# A minibinder for Helicobacter ribosomal RNA small subunit methyltransferase G

Target sequence: MNLSTLAPYIDKNLDLQTIKQNLNLYTTILLEWNQTHNLTGAQSAQDIQKNIIDSLYPLCFLRDFELCLDVGSGAGFPAIALAIAKPKQEFILSEPRAKRAAFLLFVKQKLKLHNIHIEKKSIQEIHTKADLITSRAVMPTSKLLHLCSKNLTHNGYYLLYKGELSATLPNNLKSQIFKRDERIYLYIKGEI

Starting binder: MTEKERLRREIVALYRRYERRDKEFSDIFVRFFNSPPLESLDEESLREMLEFFRELERDDDDR

Structure prediction before any mutation:
Amino acid sequence: MNLSTLAPYIDKNLDLQTIKQNLNLYTTILLEWNQTHNLTGAQSAQDIQKNIIDSLYPLCFLRDFELCLDVGSGAGFPAIALAIAKPKQEFILSEPRAKRAAFLLFVKQKLKLHNIHIEKKSIQEIHTKADLITSRAVMPTSKLLHLCSKNLTHNGYYLLYKGELSATLPNNLKSQIFKRDERIYLYIKGEI
Amino acid sequence: MTEKERLRREIVALYRRYERRDKEFSDIFVRFFNSPPLESLDEESLREMLEFFRELERDDDDR
């Protein structure tokens, strides 16, 4: 996996080779589980690695954060990839579906990702506040912002992974749009 | 008996209950036993694993 363009934005206290090894192990685990459990639509190691790079690209523009709450974590995009690259930051993964949550716990334990906490809960059941909220869920942007507003700290941001720019941006919040290949990233500052 | 031994015994007991109830869930459980082996997990990982699967058992019992 080629991380050379992202290397300046990855935690300098971990060598890049260790991060690559963990991302490759995550890829192998996901491929194996996906054969029997349909965790993701990705069909190959190359597809998974593309999703990992897409997950990590925001490290080029994200502000510093201490706690990320990932909504609808699914097969672990973006949160598992981000947590491997940012071992000093904490991640809470909200995933209510048992099979997907079990997969995330398995990856955490296999890779010894001590900075990850899996909650087998929907976002409505989580009361923790975070300074970064991530999601790649297909939920409309306005609904996601409504459900998660209670979970964002005063100066926190939303980072939403979108496949297309059909989503309506909030009029009352400061927003930036970033693009890489087919991926669109909505970076939205929460209410003051 | 150590706290880790107690936790492992509870995890095995929970697996035996689920082995008879739900093959898909049982297959997921077995993956946790073999990678890494249960004997190699620290106490916090064992507690986390046990708490997670107890939560699944409670949710399944409520259906």

All structures and binding effects described here were computed, not measured.

## Polar contacts of the binder's helices

The first candidate combined R31M and E48W. The binder's R31, in helix 2, had rested against target W33 and F106 and hydrogen-bonded to T36, while its E48, in helix 3, formed a salt bridge with target K108. Taken together, the mutations appeared to disfavor predicted binding strongly, and the starting design remained the parent. No reliable complex emerged. Replacing two charged partners of polar groups with hydrophobic side chains may have been the cost.

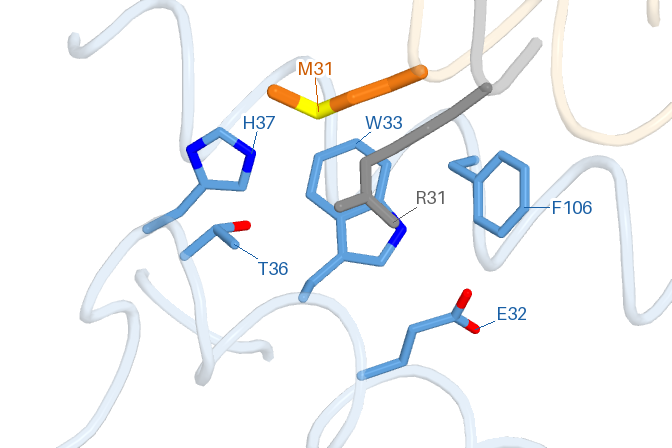
R31M near target W33, T36 and F106, with the old side chain gray, the new one orange and target residues blue. The close-ups each come from a single predicted structure, whose polar contacts are dashed; the description keeps to bonds found in a majority of the models.

S45H and E55Y both altered helix 3, where S45 made a backbone hydrogen bond to target Q109 and E55 lay against target K120. Of the two designs, the parent was by far the better predicted binder. The variant could not be placed with confidence; either bulky ring might have crowded the interface.

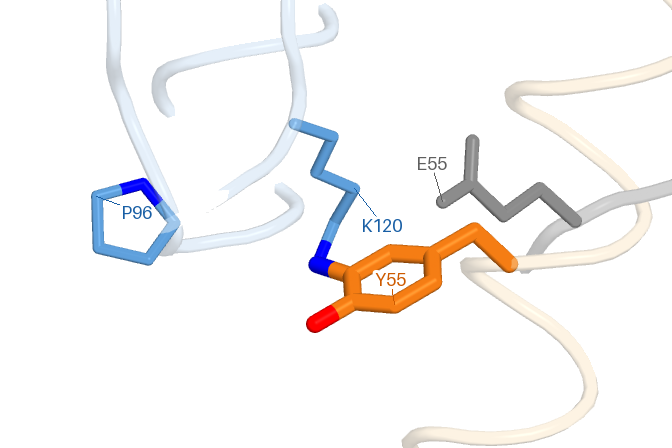
E55Y beside target P96 and K120.

R20K changed a helix 1 residue with no lasting target contact. When it was introduced, predicted binding held steady, and the parent was kept. The lysine also made no consistent contact, as expected for a charge-preserving swap away from the interface.

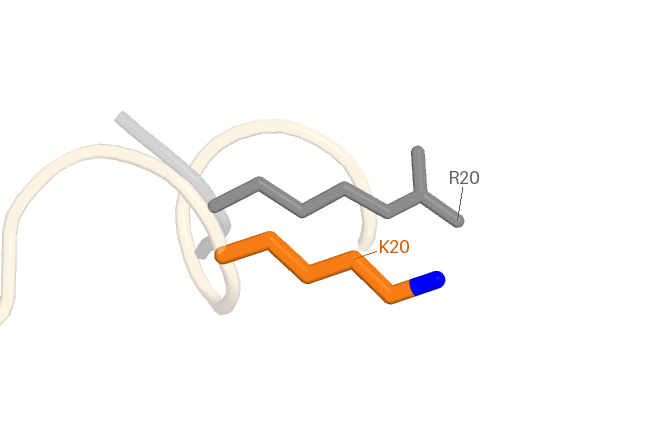
R20K, with no target residue near enough to be drawn.

## Helix 2 and the surface around target W33

R31F and S45A revisited the binder's links to target T36 and Q109. Computationally, this candidate bound unfavorably compared with the parent. The binder's F31 leaned on target E32, W33 and F106, and its A45 on Q109, but both hydrogen bonds were gone. Nonpolar contact apparently did not compensate.

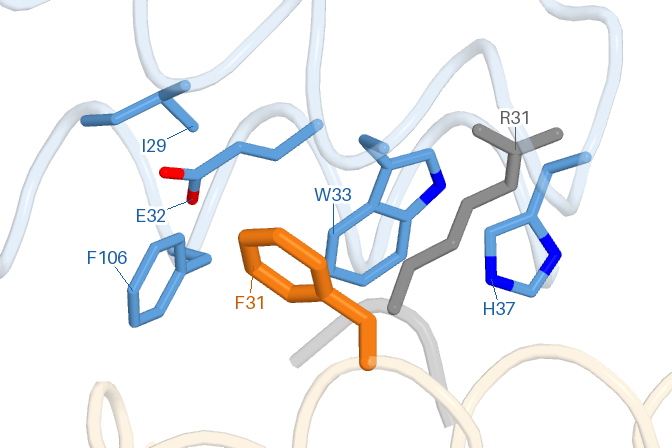
R31F near target E32, W33, H37 and F106, with the old binder superimposed on the new pose.

I28Q replaced a helix 2 isoleucine nestled against target W33, H37 and K99. With this mutation, the binder was predicted to hold the target far less firmly. No dependable pose was found. As a lone change, it showed that position 28 mattered, probably because a polar amide is a poor substitute for branched hydrocarbon against aromatic rings and a lysine's aliphatic stem.

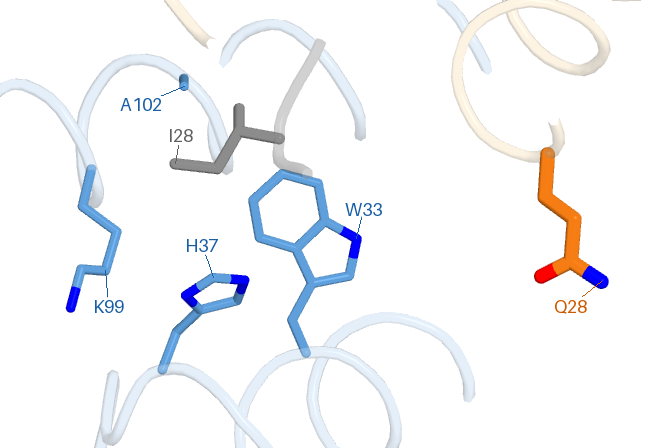
I28Q among target W33, H37, K99 and A102, with the variant superimposed on the earlier design's pose.

E24I removed a helix 2 glutamate that lay against target K99 and formed a salt bridge with it. With isoleucine present, the predicted hold on the target stayed about the same, and the parent was retained. I24 only grazed target H37. The salt bridge therefore seemed dispensable, perhaps because water competes well for exposed charges.

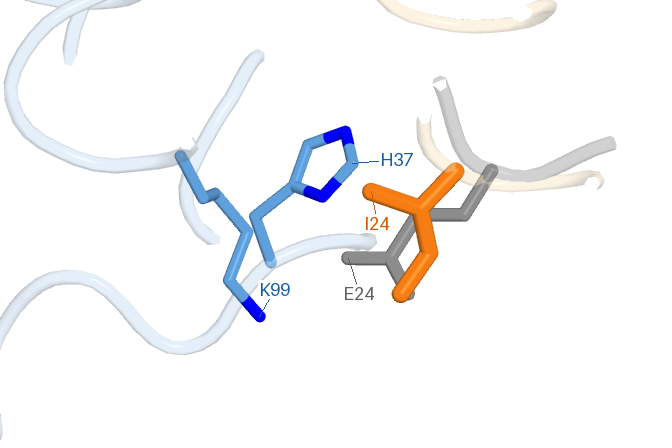
E24I beside target H37 and K99.

I28V shortened the side chain facing target W33, H37 and K99, and came with M49K in helix 3, where methionine had only brushed target L105 and Q109. The pair appeared to disfavor binding in the prediction. V28 kept all three neighbors, K49 skimmed Q109, and the binder's P36 settled against Q109. However, the hydrogen bonds from binder R31 to target T36 and from binder S35 to target K110 disappeared, suggesting a small, unhelpful shift in seating.

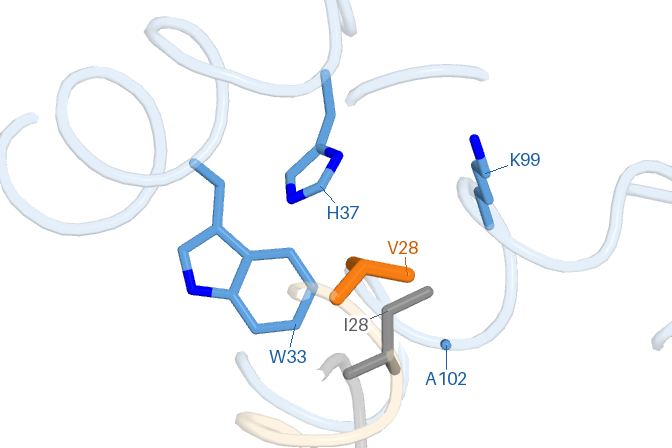
I28V among target W33, H37, K99 and A102.

## The target's hydrophobic face, from A98 to F106

F32M changed a helix 2 ring that covered target A102, L105 and F106, while L56R changed a helix 3 leucine lying on target A98 and K120. Between parent and variant, the prediction favored the parent by a wide margin. The variant had no trustworthy pose. Methionine may have filled the ring's place poorly, or arginine may have been repelled by target K120.

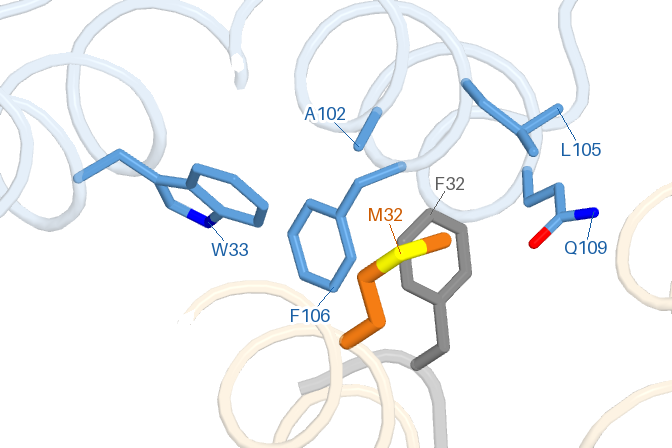
F32M near target W33, A102, L105 and F106.

I28L and F52W kept both positions hydrophobic. I28 had met target W33, H37 and K99, and F52, in helix 3, had rested on target A101, A102, L105 and K120. When the two were introduced, predicted binding declined sharply. The complex was too uncertain to interpret, but different branching or a larger ring could have spoiled a close fit.

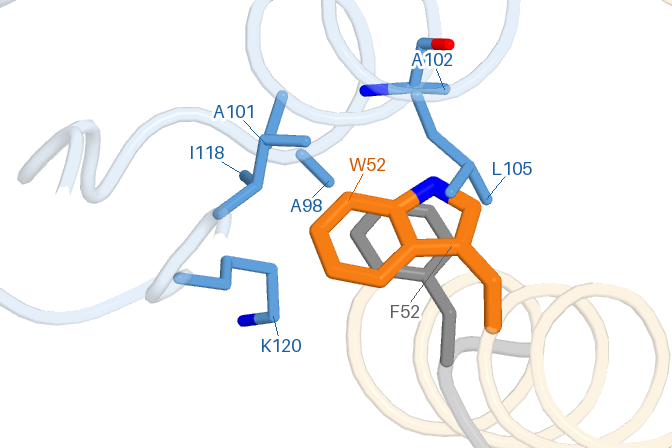
F52W near target A101, A102, L105 and K120.

E24W and L56Y put aromatic rings in place of the glutamate paired with target K99 and the leucine touching target A98 and K120. The binder carrying them was computed to bind less well than the parent. W24 spread over target A98, K99 and A102, but Y56 reached only A98, and binder I28 lost touch with K99. The added bulk may have displaced existing contacts.

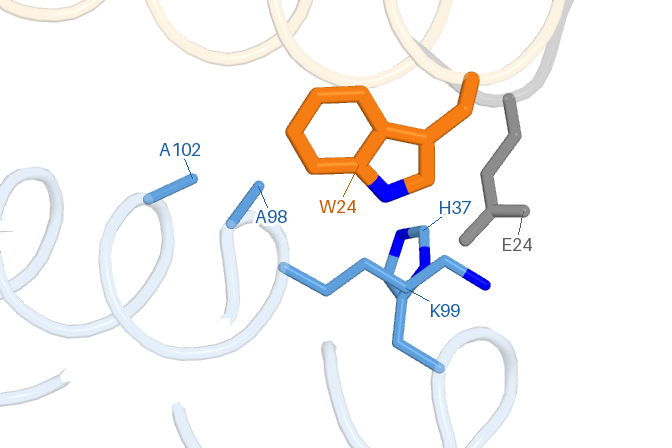
E24W near target A98, K99 and A102.

R31Q and F32H altered neighbors in helix 2, which between them had touched target W33, T36, A102, L105 and F106. With both, the binder's predicted grip was much weaker, and the starting design was still the parent. No convincing pose resulted. Histidine is probably too polar for this hydrophobic patch, and glutamine may lack arginine's reach.

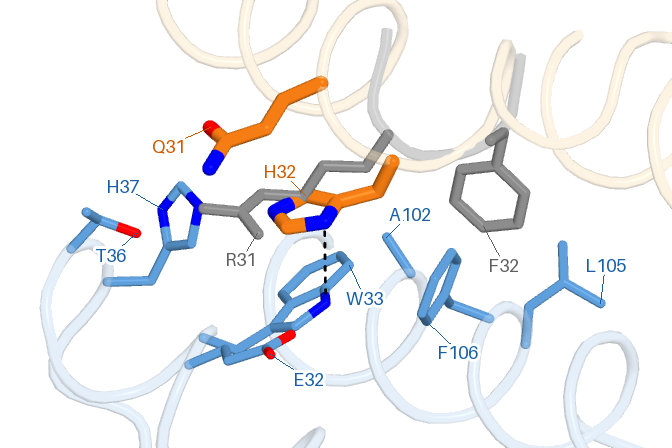
F32H and R31Q near target W33, T36, A102, L105 and F106.

## Around target Q109, K110 and F106

M49Q replaced the helix 3 methionine that made only glancing contact with target L105 and Q109. With glutamine present, the predicted hold tightened, and this candidate became the parent. Q49 hydrogen-bonded to target Q109, and binder E48 gained a hydrogen bond to it too. An amide, able to donate and accept, probably suited this partner better than methionine or the lysine tried earlier alongside I28V.

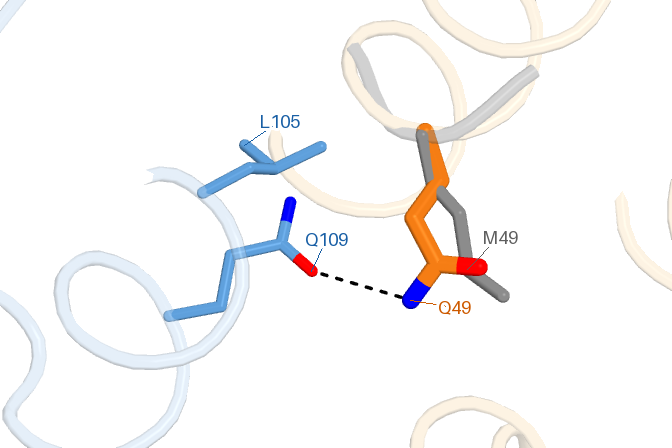
M49Q beside target L105 and Q109.

P36L, in the loop after helix 2, was paired with E55Q. In the parent, the proline scarcely reached target K110 and the glutamate scarcely reached target K120. Together, the mutations appeared to favor predicted binding, and both were carried forward. L36 lay against target F106, Q109 and K110, and Q55 hydrogen-bonded to the backbone of K120. Binder F32 also gained contact with target W33, while binder S35 exchanged its earlier hydrogen bond to K110 for a backbone one. Leucine plausibly extended the hydrophobic contact, although the two contributions could not be separated.

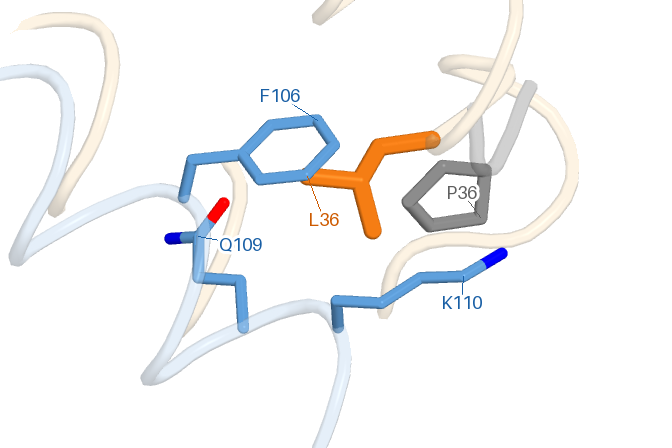
P36L beside target F106, Q109 and K110.

E24H and F32W changed the partner of target K99 and the ring now touching target W33, A102, L105 and F106. Of the two designs, the parent was predicted to bind much better. H24 only brushed target H37 and K99, and W32 kept A102, L105 and F106 but lost W33. Since E24I had been tolerated earlier, a poorly fitting tryptophan was the likelier cause, though it was never tested alone.

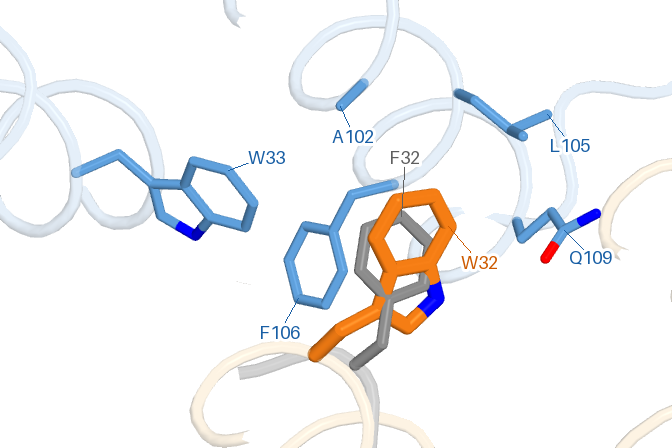
F32W near target W33, A102, L105 and F106.

F33L and S35G both lay in the binder's helix 2. F33 had no persistent target contact, while S35 touched target F106 and made the backbone hydrogen bond to K110. When they were introduced, predicted binding improved, and the candidate became the parent. L33 remained off the interface, G35 kept the backbone bond but not the F106 contact, and binder D27 came to rest against target H37. These contacts did not clearly explain the gain.

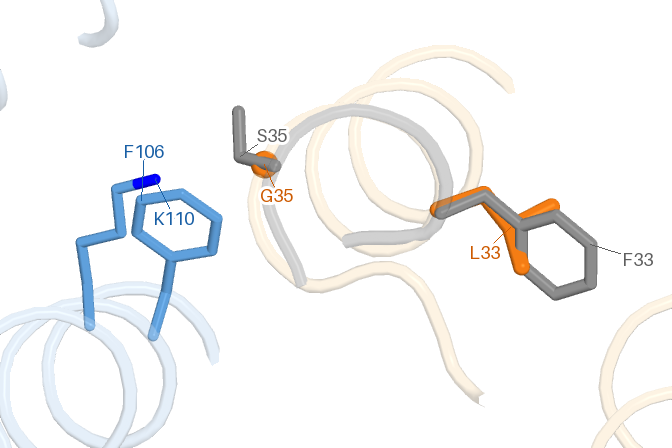
S35G and F33L, with target F106 and K110.

## The whole interface

That last parent was the best design overall, carrying F33L, S35G, P36L, M49Q and E55Q. It had a confidently modelled interface and was predicted to bind far better than the starting design.

Final binder: MTEKERLRREIVALYRRYERRDKEFSDIFVRFLNGLPLESLDEESLREQLEFFRQLERDDDDR

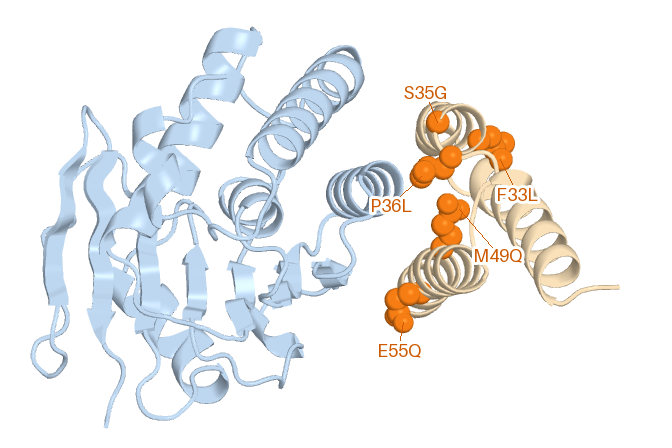
The final complex, with the target pale blue, the binder pale orange and side chains that differ from the start as orange spheres.

The predictions favored a closely fitted hydrophobic core: binder I28 against target W33, H37 and K99, F32 over W33, A102, L105 and F106, F52 over A101, A102 and L105, and L56 by A98 and K120. Every candidate that altered these binder positions fared worse, though only I28Q was tested alone. Leucine at binder position 36 extended the core toward target K110, beside a glycine at 35 that bonded through its backbone.

Around the core, the predictions favored matched polar groups, most clearly glutamine at binder position 49 facing target Q109. The final binder also used D27 and R31 to reach target T36, and E48 and D59 to pair with target K108 and K120. Its Q55 showed no lasting contact in the final model, and the E24 salt bridge seemed optional. The changes to avoid, on this computed evidence, were polar or reshaped side chains in the core, replacement of R31, and larger rings where the existing residues already fitted.